# A nanobody against a loop and helix of a DUF4160 protein

This site posed a problem of mixed chemistry: aromatic and aliphatic side chains lay among lysines and acidic residues, next to a loop with exposed backbone. A binder had to cover the greasy patch while accommodating the polar groups around it. The target was a DUF4160 domain-containing protein from Treponema, and the binder a nanobody, numbered here sequentially along its chain.

Target: MKLPKYYDFKVCGYYLYFTAKCIIEAFHVHASDSKLTEEGAAKFFVKENGGTEIQKKGVLSQKELKIIQKFIKENYKEMYKKWSALSDSGFFTGK

Starting nanobody: EVQLVESGGGLVQAGGSLRLSCVASGITSSDSVMAWYRQPPGNERDWVATIFLGITSYADSVKGRFTVSRDNAKNTLYLQMNSLEPEDTATYYCWDSSLQIWGQGTLVTVSS

Here is the predicted structure of the unmutated complex.
């Protein structure tokens, strides 16, 4: 699988990655295990303030989702730099 | 200036155990990600283990053998390494996401 990861480490047992194939989507984060499949992955759109909107929960528990949302809130500026190297789309506007 | 200082490395026989420590000399955030990495001689640095809000994650190569933990009161990150193999030979580094800094490393050599 050729999906770009935000980090080489896992958070809560999940890699955080994005898809570059859909260049019109806003800044987002997928969370999935080592298989990096969309079926079980959670997906978060990331707002300009670092807040997230969960598009899909995947197989993640509510506790895991909240922990990953907190990680994104603390690190989204660095993650956005990695996102913007492969995508022209910006932050999620909440609509 | 905040520094991360690793210790506990050394020479150990295969099958043995070691406990590494990483002490922060200044202010750390309890909400930061802390991680262990290792760099085998002549190779790239590889991720080993991560702890965030008490939740641990491990690289497949060390899962079940290594345990990461963090004592926020002591500003210390630990790595307990059991069932060591020669392939675990590396310089081990700690890393903190909020500070964006690395430690100096501690050498672990696993013989035979």
């Amino acid at each position: 699988m050729k999906l770009p990861k935000y980090y080489d480490f896992k958070v809560c047992g999940y890699y955080l990655y994005f898809t570059a194939k859909c260049i019109i989507e806003a800044f987002h984060v997928h969370a999935s295990d080592s298989k990096l499949t969309e079926e079980g992955a959670a997906k978060f759109f990331v707002k300009e303030n670092g807040g997230t909107e969960i598009q899909k929960k995947g197989v993640l528990s509510q506790k895991e989702l909240k922990i990953i949302q907190k990680f994104i809130k603390e690190n989204y500026k660095e993650m956005y730099k990695k996102w913007s190297a492969l995508s022209d789309s910006g932050f999620f506007t909440g609509k | 200036e905040v520094q991360l200082v690793e210790s506990g490395g050394g020479l150990v026989q295969a099958g043995g155990s070691l406990r590494l420590s990483c002490v922060a000399s200044g202010i750390t955030s309890s909400d930061s990600v802390m991680a262990w990495y290792r760099q085998p001689p002549g190779n790239e640095r590889d991720w080993v283990a991560t702890i965030f809000l008490g939740i641990t994650s491990y690289a497949d190569s060390v899962k079940g053998r290594f345990t990461v933990s963090r004592d926020n009161a002591k500003n210390t990150l630990y790595l307990q390494m059991n069932s060591l193999e020669p392939e675990d030979t590396a310089t081990y580094y700690c890393w903190d996401s909020s500070l964006q800094i690395w430690g100096q490393g501690t050498l672990v050599t696993v013989s035979s």

Nothing was measured at the bench; all structures and effects were computed.

The target offered a loop from Asp8 to Gly13 and a helical surface bearing Ile67, Lys70, Phe71, Glu74 and Glu78. In the starting model, the binder's Val33, Trp47, Thr50 and Trp95 surrounded target Phe9, while its Phe52 and Leu53 lay against the helix. Mutations below always refer to the binder.

## CDR1 and CDR2 at the helix and loop

Round 1 combined p.Phe52Tyr and p.Ser57Lys in CDR2, which would probably compromise binding severely. Phe52 had packed against target Val11, Ile67 and Phe71, while Ser57 had touched target Lys10 and hydrogen-bonded to the backbone of Gly13. The variant could not be placed reliably, and this round could not separate the two mutations. The starting design was kept.

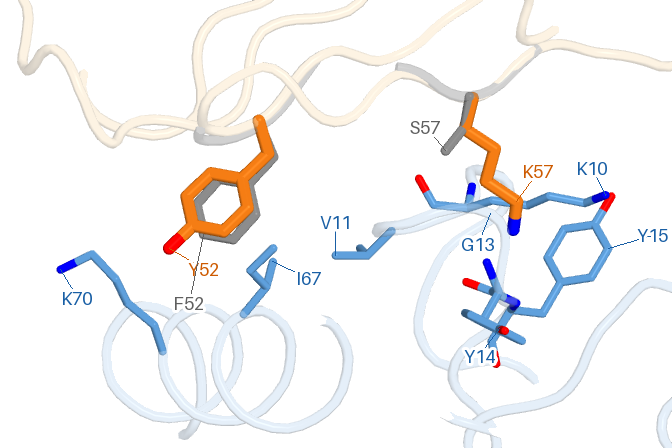
The p.Ser57Lys and p.Phe52Tyr variant laid onto the earlier pose near target Lys10, Gly13 and Ile67, with old side chains gray, new ones orange and target residues blue. Each close-up shows one of several predicted models, with close polar atoms joined by dashes; the description keeps to bonds found in a majority of the models.

Round 2 made p.Asp31Leu in CDR1, and the binder was predicted to grip more tightly. Asp31 had formed a salt bridge with target Lys70 but also sat near the like charge of Glu74. Leucine packed against both, so relieving repulsion and adding nonpolar contact plausibly outweighed the lost bridge. Elsewhere, binder Ser57 gained a hydrogen bond to the target's Cys12 backbone, and Phe52 lost contact with Val11. This became the best design so far.

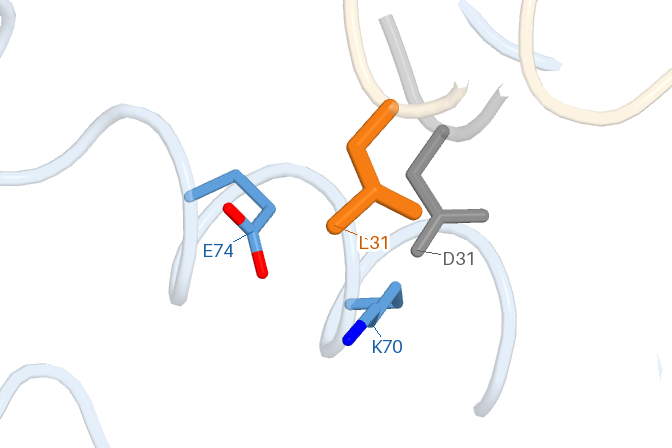
The p.Asp31Leu mutation beside target Lys70 and Glu74.

In round 3, the binder carrying p.Leu31Phe and p.Leu53Phe showed a large loss of computed affinity. Both leucines had rested on target Lys70, with Leu31 also reaching Glu74 and Leu53 reaching Ile67. Two rigid rings may have crowded this stretch of helix, but no dependable pose emerged to confirm that.

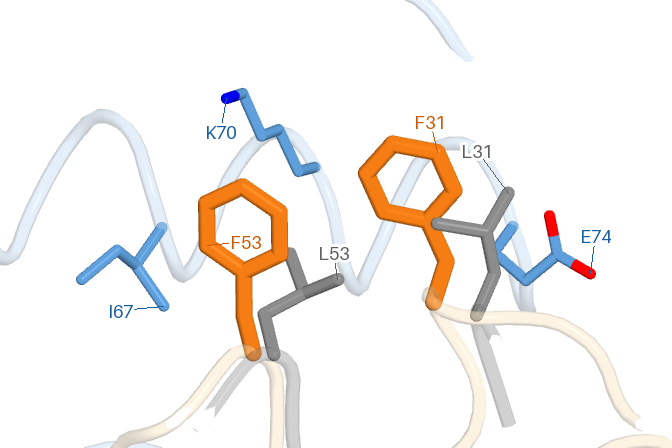
The p.Leu31Phe and p.Leu53Phe mutations near target Ile67, Lys70 and Glu74.

With p.Leu31Phe, p.Phe52Leu and p.Trp95Phe in round 4, predicted binding deteriorated. Phe31 kept leucine's partners, but Leu52 no longer reached target Lys70, and Phe95 in CDR3 only grazed Phe9. Binder Leu53 also left Lys70 and Ser57 lost its bond to Cys12, although Thr50 gained packing on Phe9 and a bond to the Lys10 backbone. Shrinking two central aromatics probably loosened the fit. Since Phe31 allowed a pose here, round 3 more likely reflected Phe53 or the pairing.

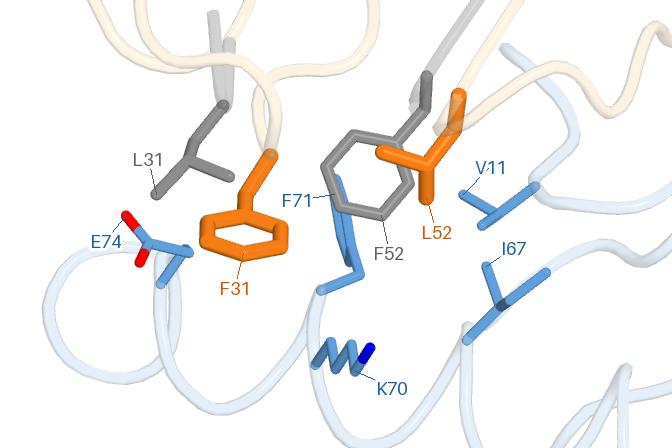
The p.Phe52Leu and p.Leu31Phe mutations near target Ile67, Lys70, Phe71 and Glu74.

Round 5 brought p.Leu31Met, p.Val33Ser and p.Phe52Leu, which appeared in the model to weaken binding badly. No credible complex resulted. Binder Val33 had bridged target Phe9 and Phe71, and Phe52 had also covered Phe71. Smaller residues at both positions may have left these rings poorly covered, though methionine's share was unknown.

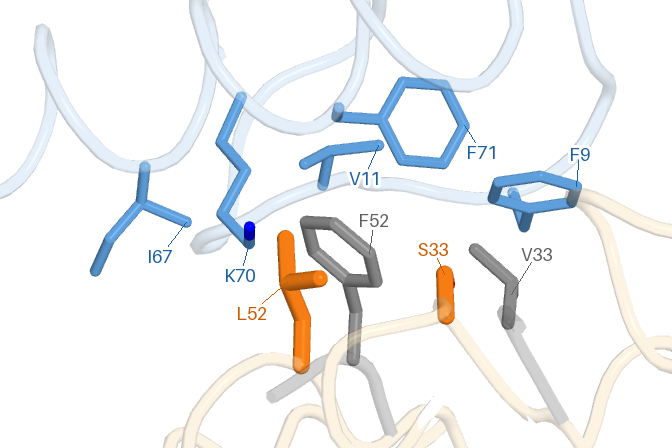
The p.Phe52Leu and p.Val33Ser mutations near target Phe9, Ile67 and Phe71.

## The target's loop backbone and aromatic pair

Round 6 tested p.Ser57Ala alone, and the predicted outcome was a large loss of affinity. Serine had touched target Lys10 and hydrogen-bonded to the backbone of Cys12 and Gly13; with alanine, the binder had no settled pose. Because alanine is essentially serine without its hydroxyl, that group seemed to anchor CDR2 to the loop.

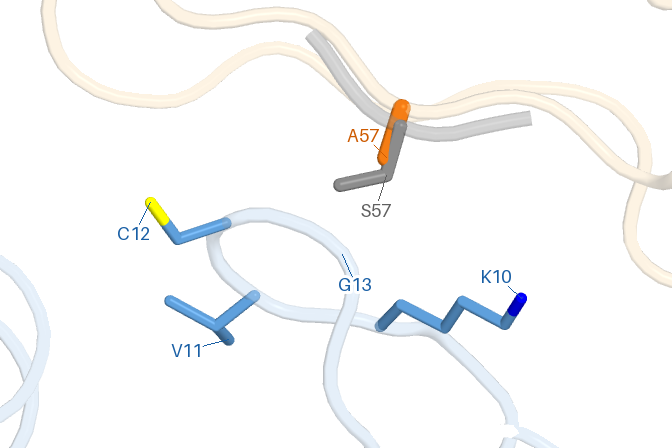
The p.Ser57Ala mutation beside target Lys10, Val11, Cys12 and Gly13.

Round 7 paired p.Val33His with p.Ser57Leu, which would probably impair binding greatly. Histidine put a polar ring where valine had met target Phe9 and Phe71, and leucine offered no side-chain hydrogen bond to the loop. The placement became uncertain. Losing the serine could have sufficed, so little was learned about histidine.

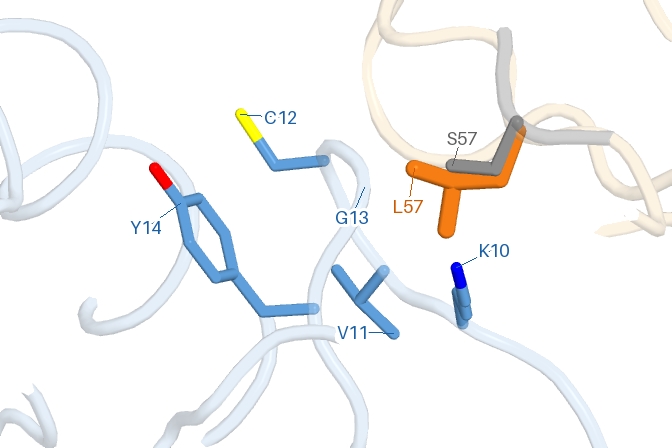
The p.Ser57Leu mutation laid onto the earlier pose, near target Lys10 through Tyr14.

Once p.Val33Tyr and p.Phe52Asn were made in round 8, the expected grip was far looser. Both original residues had packed on target Phe71, and the variant yielded no trustworthy arrangement. Tyrosine may have been too large for valine's space beside Phe9, while asparagine was a small, polar substitute for a ring lying on Ile67 and Phe71.

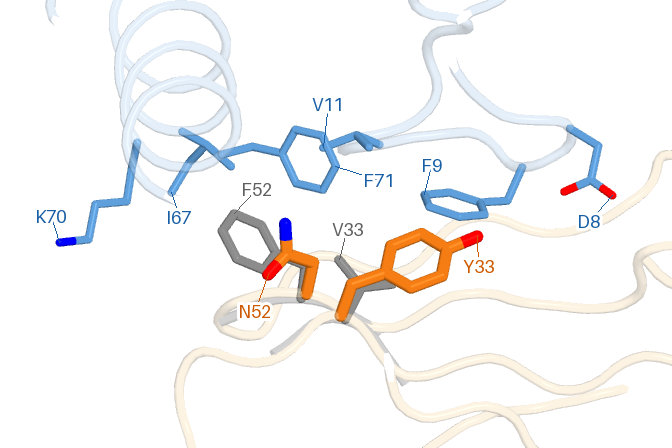
The p.Val33Tyr and p.Phe52Asn variant laid onto the earlier pose, near target Phe9, Ile67 and Phe71.

In round 9, the binder with p.Val33Glu and p.Phe52Gly showed a steep fall in predicted affinity. Glutamate brought a charge to the position between target Phe9 and Phe71, and glycine removed the side chain that had covered the helix. Either could explain why the model found no convincing fit.

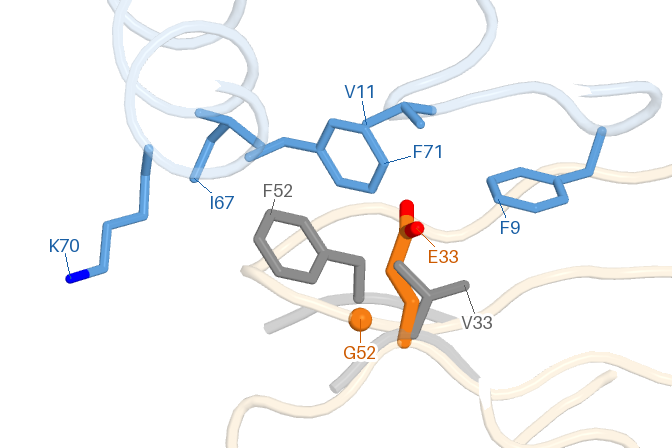
The p.Val33Glu and p.Phe52Gly variant laid onto the earlier pose, near target Phe9, Ile67 and Phe71.

For p.Ser57Lys alone, in round 10, computed binding deteriorated sharply, with no reliable pose. Lysine could hardly reproduce serine's short hydrogen bonds to the target's Cys12 and Gly13 backbone, and it brought positive charge near Lys10. This mutation was therefore enough to account for round 1. The round 2 design remained the best so far.

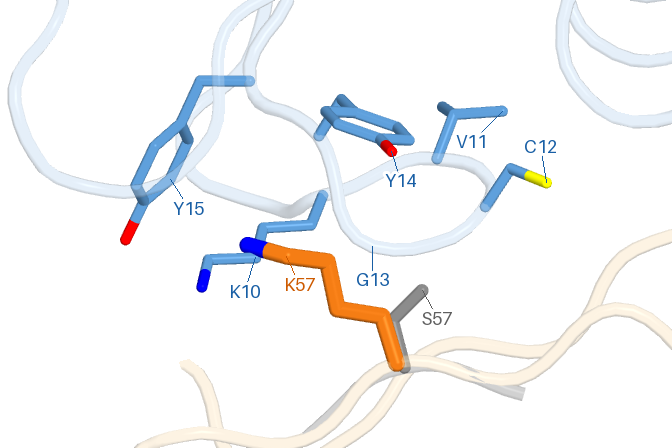
The p.Ser57Lys mutation laid onto the earlier pose, near target Lys10, Cys12, Gly13 and Tyr15.

## The rim of the interface

Round 11 introduced p.Ile55Val in CDR2 and p.Gln100Lys in CDR3, which appeared to boost predicted binding. Val55 kept isoleucine's contact with target Cys12 but gave up Ile67. Gln100 had only brushed target Glu78, whereas Lys100 formed a salt bridge with it. That charge pair was the likelier cause, although neither mutation was tested alone. Both were carried into the new best design so far.

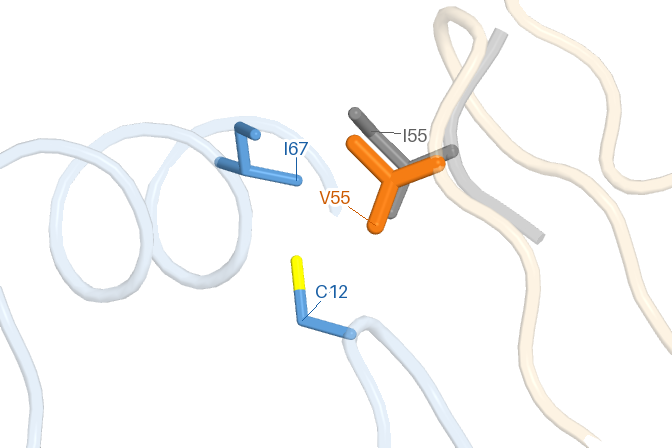
The p.Ile55Val mutation near target Cys12 and Ile67.

Round 12 made p.Tyr58Glu in CDR2, and the prediction was essentially no change in affinity. Tyrosine and glutamate alike made only marginal contact with target Lys10. The binder's framework Asp60 gained a salt bridge to Lys10 and a hydrogen bond to target Ser34, without evident benefit, perhaps because exposed polar contacts compete with water. The mutation was not kept.

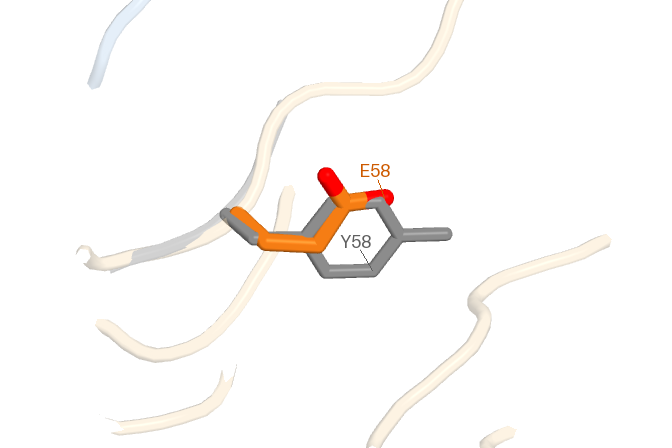
The p.Tyr58Glu mutation, with no target residue close enough to be drawn.

## The binder's central side chains and their neighbours

Round 13 combined p.Leu31Tyr, p.Thr50Ile and p.Phe52Met, which would probably damage binding heavily. Leu31 and Phe52 had together covered the target helix from Ile67 to Glu74, while Thr50 had scarcely reached Phe9 and Lys10. The variant lacked a dependable pose. A bulky tyrosine at 31 or a flexible methionine in place of the ring at 52 might have disturbed the helix contact.

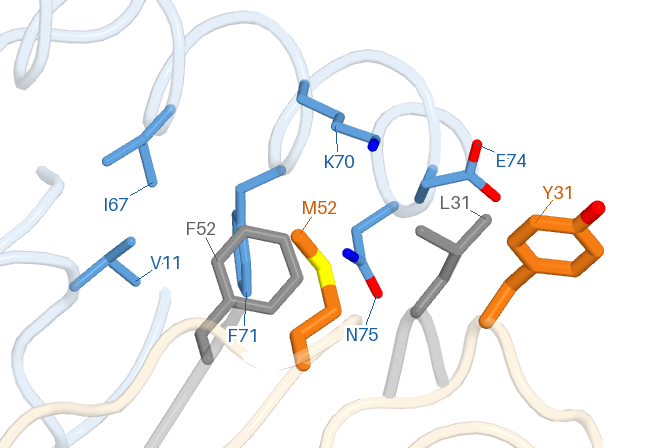
The p.Phe52Met and p.Leu31Tyr mutations near target Ile67, Lys70, Phe71 and Glu74.

With p.Thr50Ile, p.Phe52Tyr and p.Tyr58Ser in round 14, the modelled grip was about as tight as that of the best design so far. Ile50 packed on target Phe9, and Tyr52 kept Ile67 and Phe71 while hydrogen-bonding to the Phe71 backbone. Binder Trp47 also gained a bond to the target's Asp8 backbone. Against this, positions 31 and 52 lost Lys70, Ser58 made no lasting contact, and binder Asp46 approached the like charge of Asp8. Gains and losses may have cancelled. Ile50 and Tyr52 were thus tolerated in this combination, but nothing was carried forward.

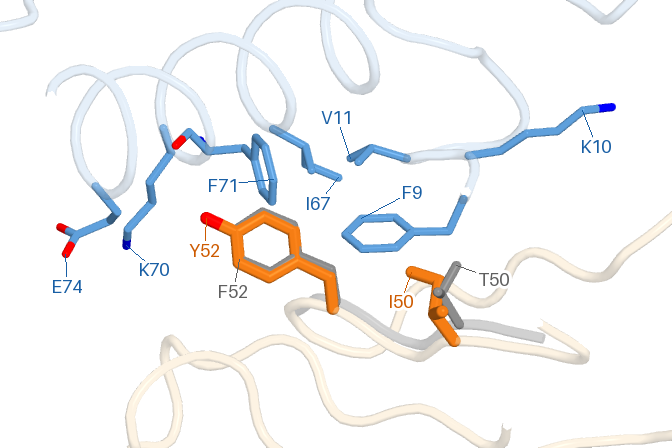
The p.Phe52Tyr and p.Thr50Ile mutations near target Phe9, Lys10, Ile67 and Phe71.

In round 15, the binder carrying only p.Phe52Pro showed a major loss of predicted affinity and could not be positioned with confidence. Proline lacked the broad ring that had covered target Ile67, Lys70 and Phe71. It also restricts the backbone, so lost packing and a distorted CDR2 were both possible causes.

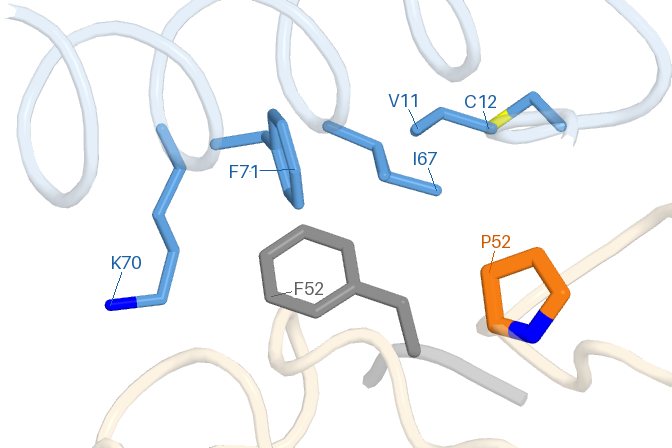
The p.Phe52Pro mutation near target Ile67, Lys70 and Phe71.

For p.Leu31Tyr, p.Val55Tyr and p.Lys100Tyr in round 16, expected binding deteriorated greatly. The original residues had met target Lys70 and Glu74, Cys12, and Glu78, respectively. Tyrosine could not supply the salt bridge at 100 and added bulk at 31 and 55, but without a credible pose the blame could not be divided.

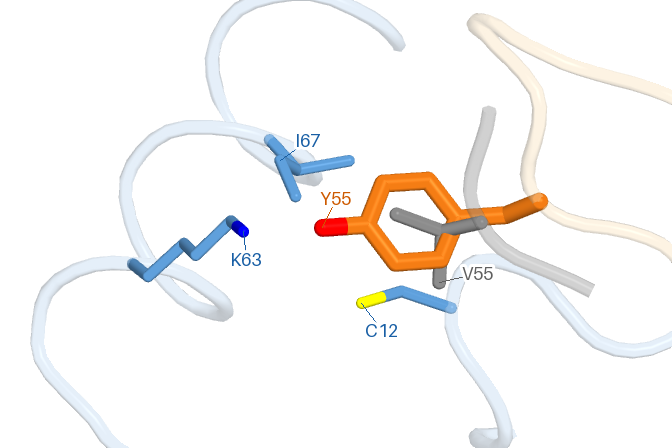
The p.Val55Tyr mutation near target Cys12, Lys63 and Ile67.

Round 17 made p.Val33Thr, p.Thr56Pro and p.Leu99Lys, which appeared to strengthen binding in the model. Threonine, branched like valine and similar in size, preserved the packing on target Phe9 and Phe71. Positions 56 and 99 had no persistent target contact before or after, while binder Asp60 gained a salt bridge with Lys10. That bridge had accompanied no gain in round 12, so the contacts did not clearly explain the result. Proline may have stiffened CDR2. All three mutations were kept.

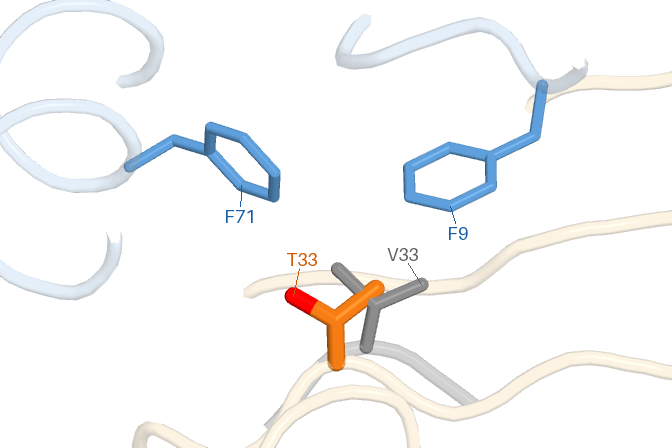
The p.Val33Thr mutation beside target Phe9 and Phe71.

## What this target wants from a binder

The round 17 design was the best overall, carrying p.Asp31Leu, p.Val33Thr, p.Ile55Val, p.Thr56Pro, p.Leu99Lys and p.Gln100Lys. It was predicted to bind far better than the start, with moderate confidence in the interface.

Final nanobody: EVQLVESGGGLVQAGGSLRLSCVASGITSSLSTMAWYRQPPGNERDWVATIFLGVPSYADSVKGRFTVSRDNAKNTLYLQMNSLEPEDTATYYCWDSSKKIWGQGTLVTVSS

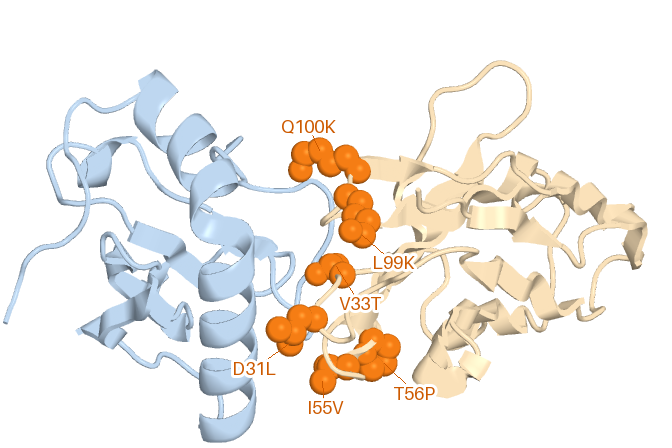
The whole final complex, with the target pale blue, the binder pale orange and side chains differing from the start as orange spheres.

The predictions favored a nonpolar centre over target Phe9, Ile67 and Phe71: an aromatic ring at binder position 52, a compact branched valine or threonine at 33, and Trp47 and Trp95 against Phe9. They favored Ser57 for bonding to the target's loop backbone, with framework Tyr37 meeting Asp8 throughout the progression from start to final design. At the rim, they favored leucine over aspartate at 31, opposite Lys70 and Glu74, and a design with Lys100 facing Glu78.

The clearest changes to avoid were replacing Ser57 and putting proline at 52. Other nonaromatic residues at 52, large or charged residues at 33, and added aromatic bulk at 31, 53 or 55 also fared poorly in the predictions, though only in combination with other mutations.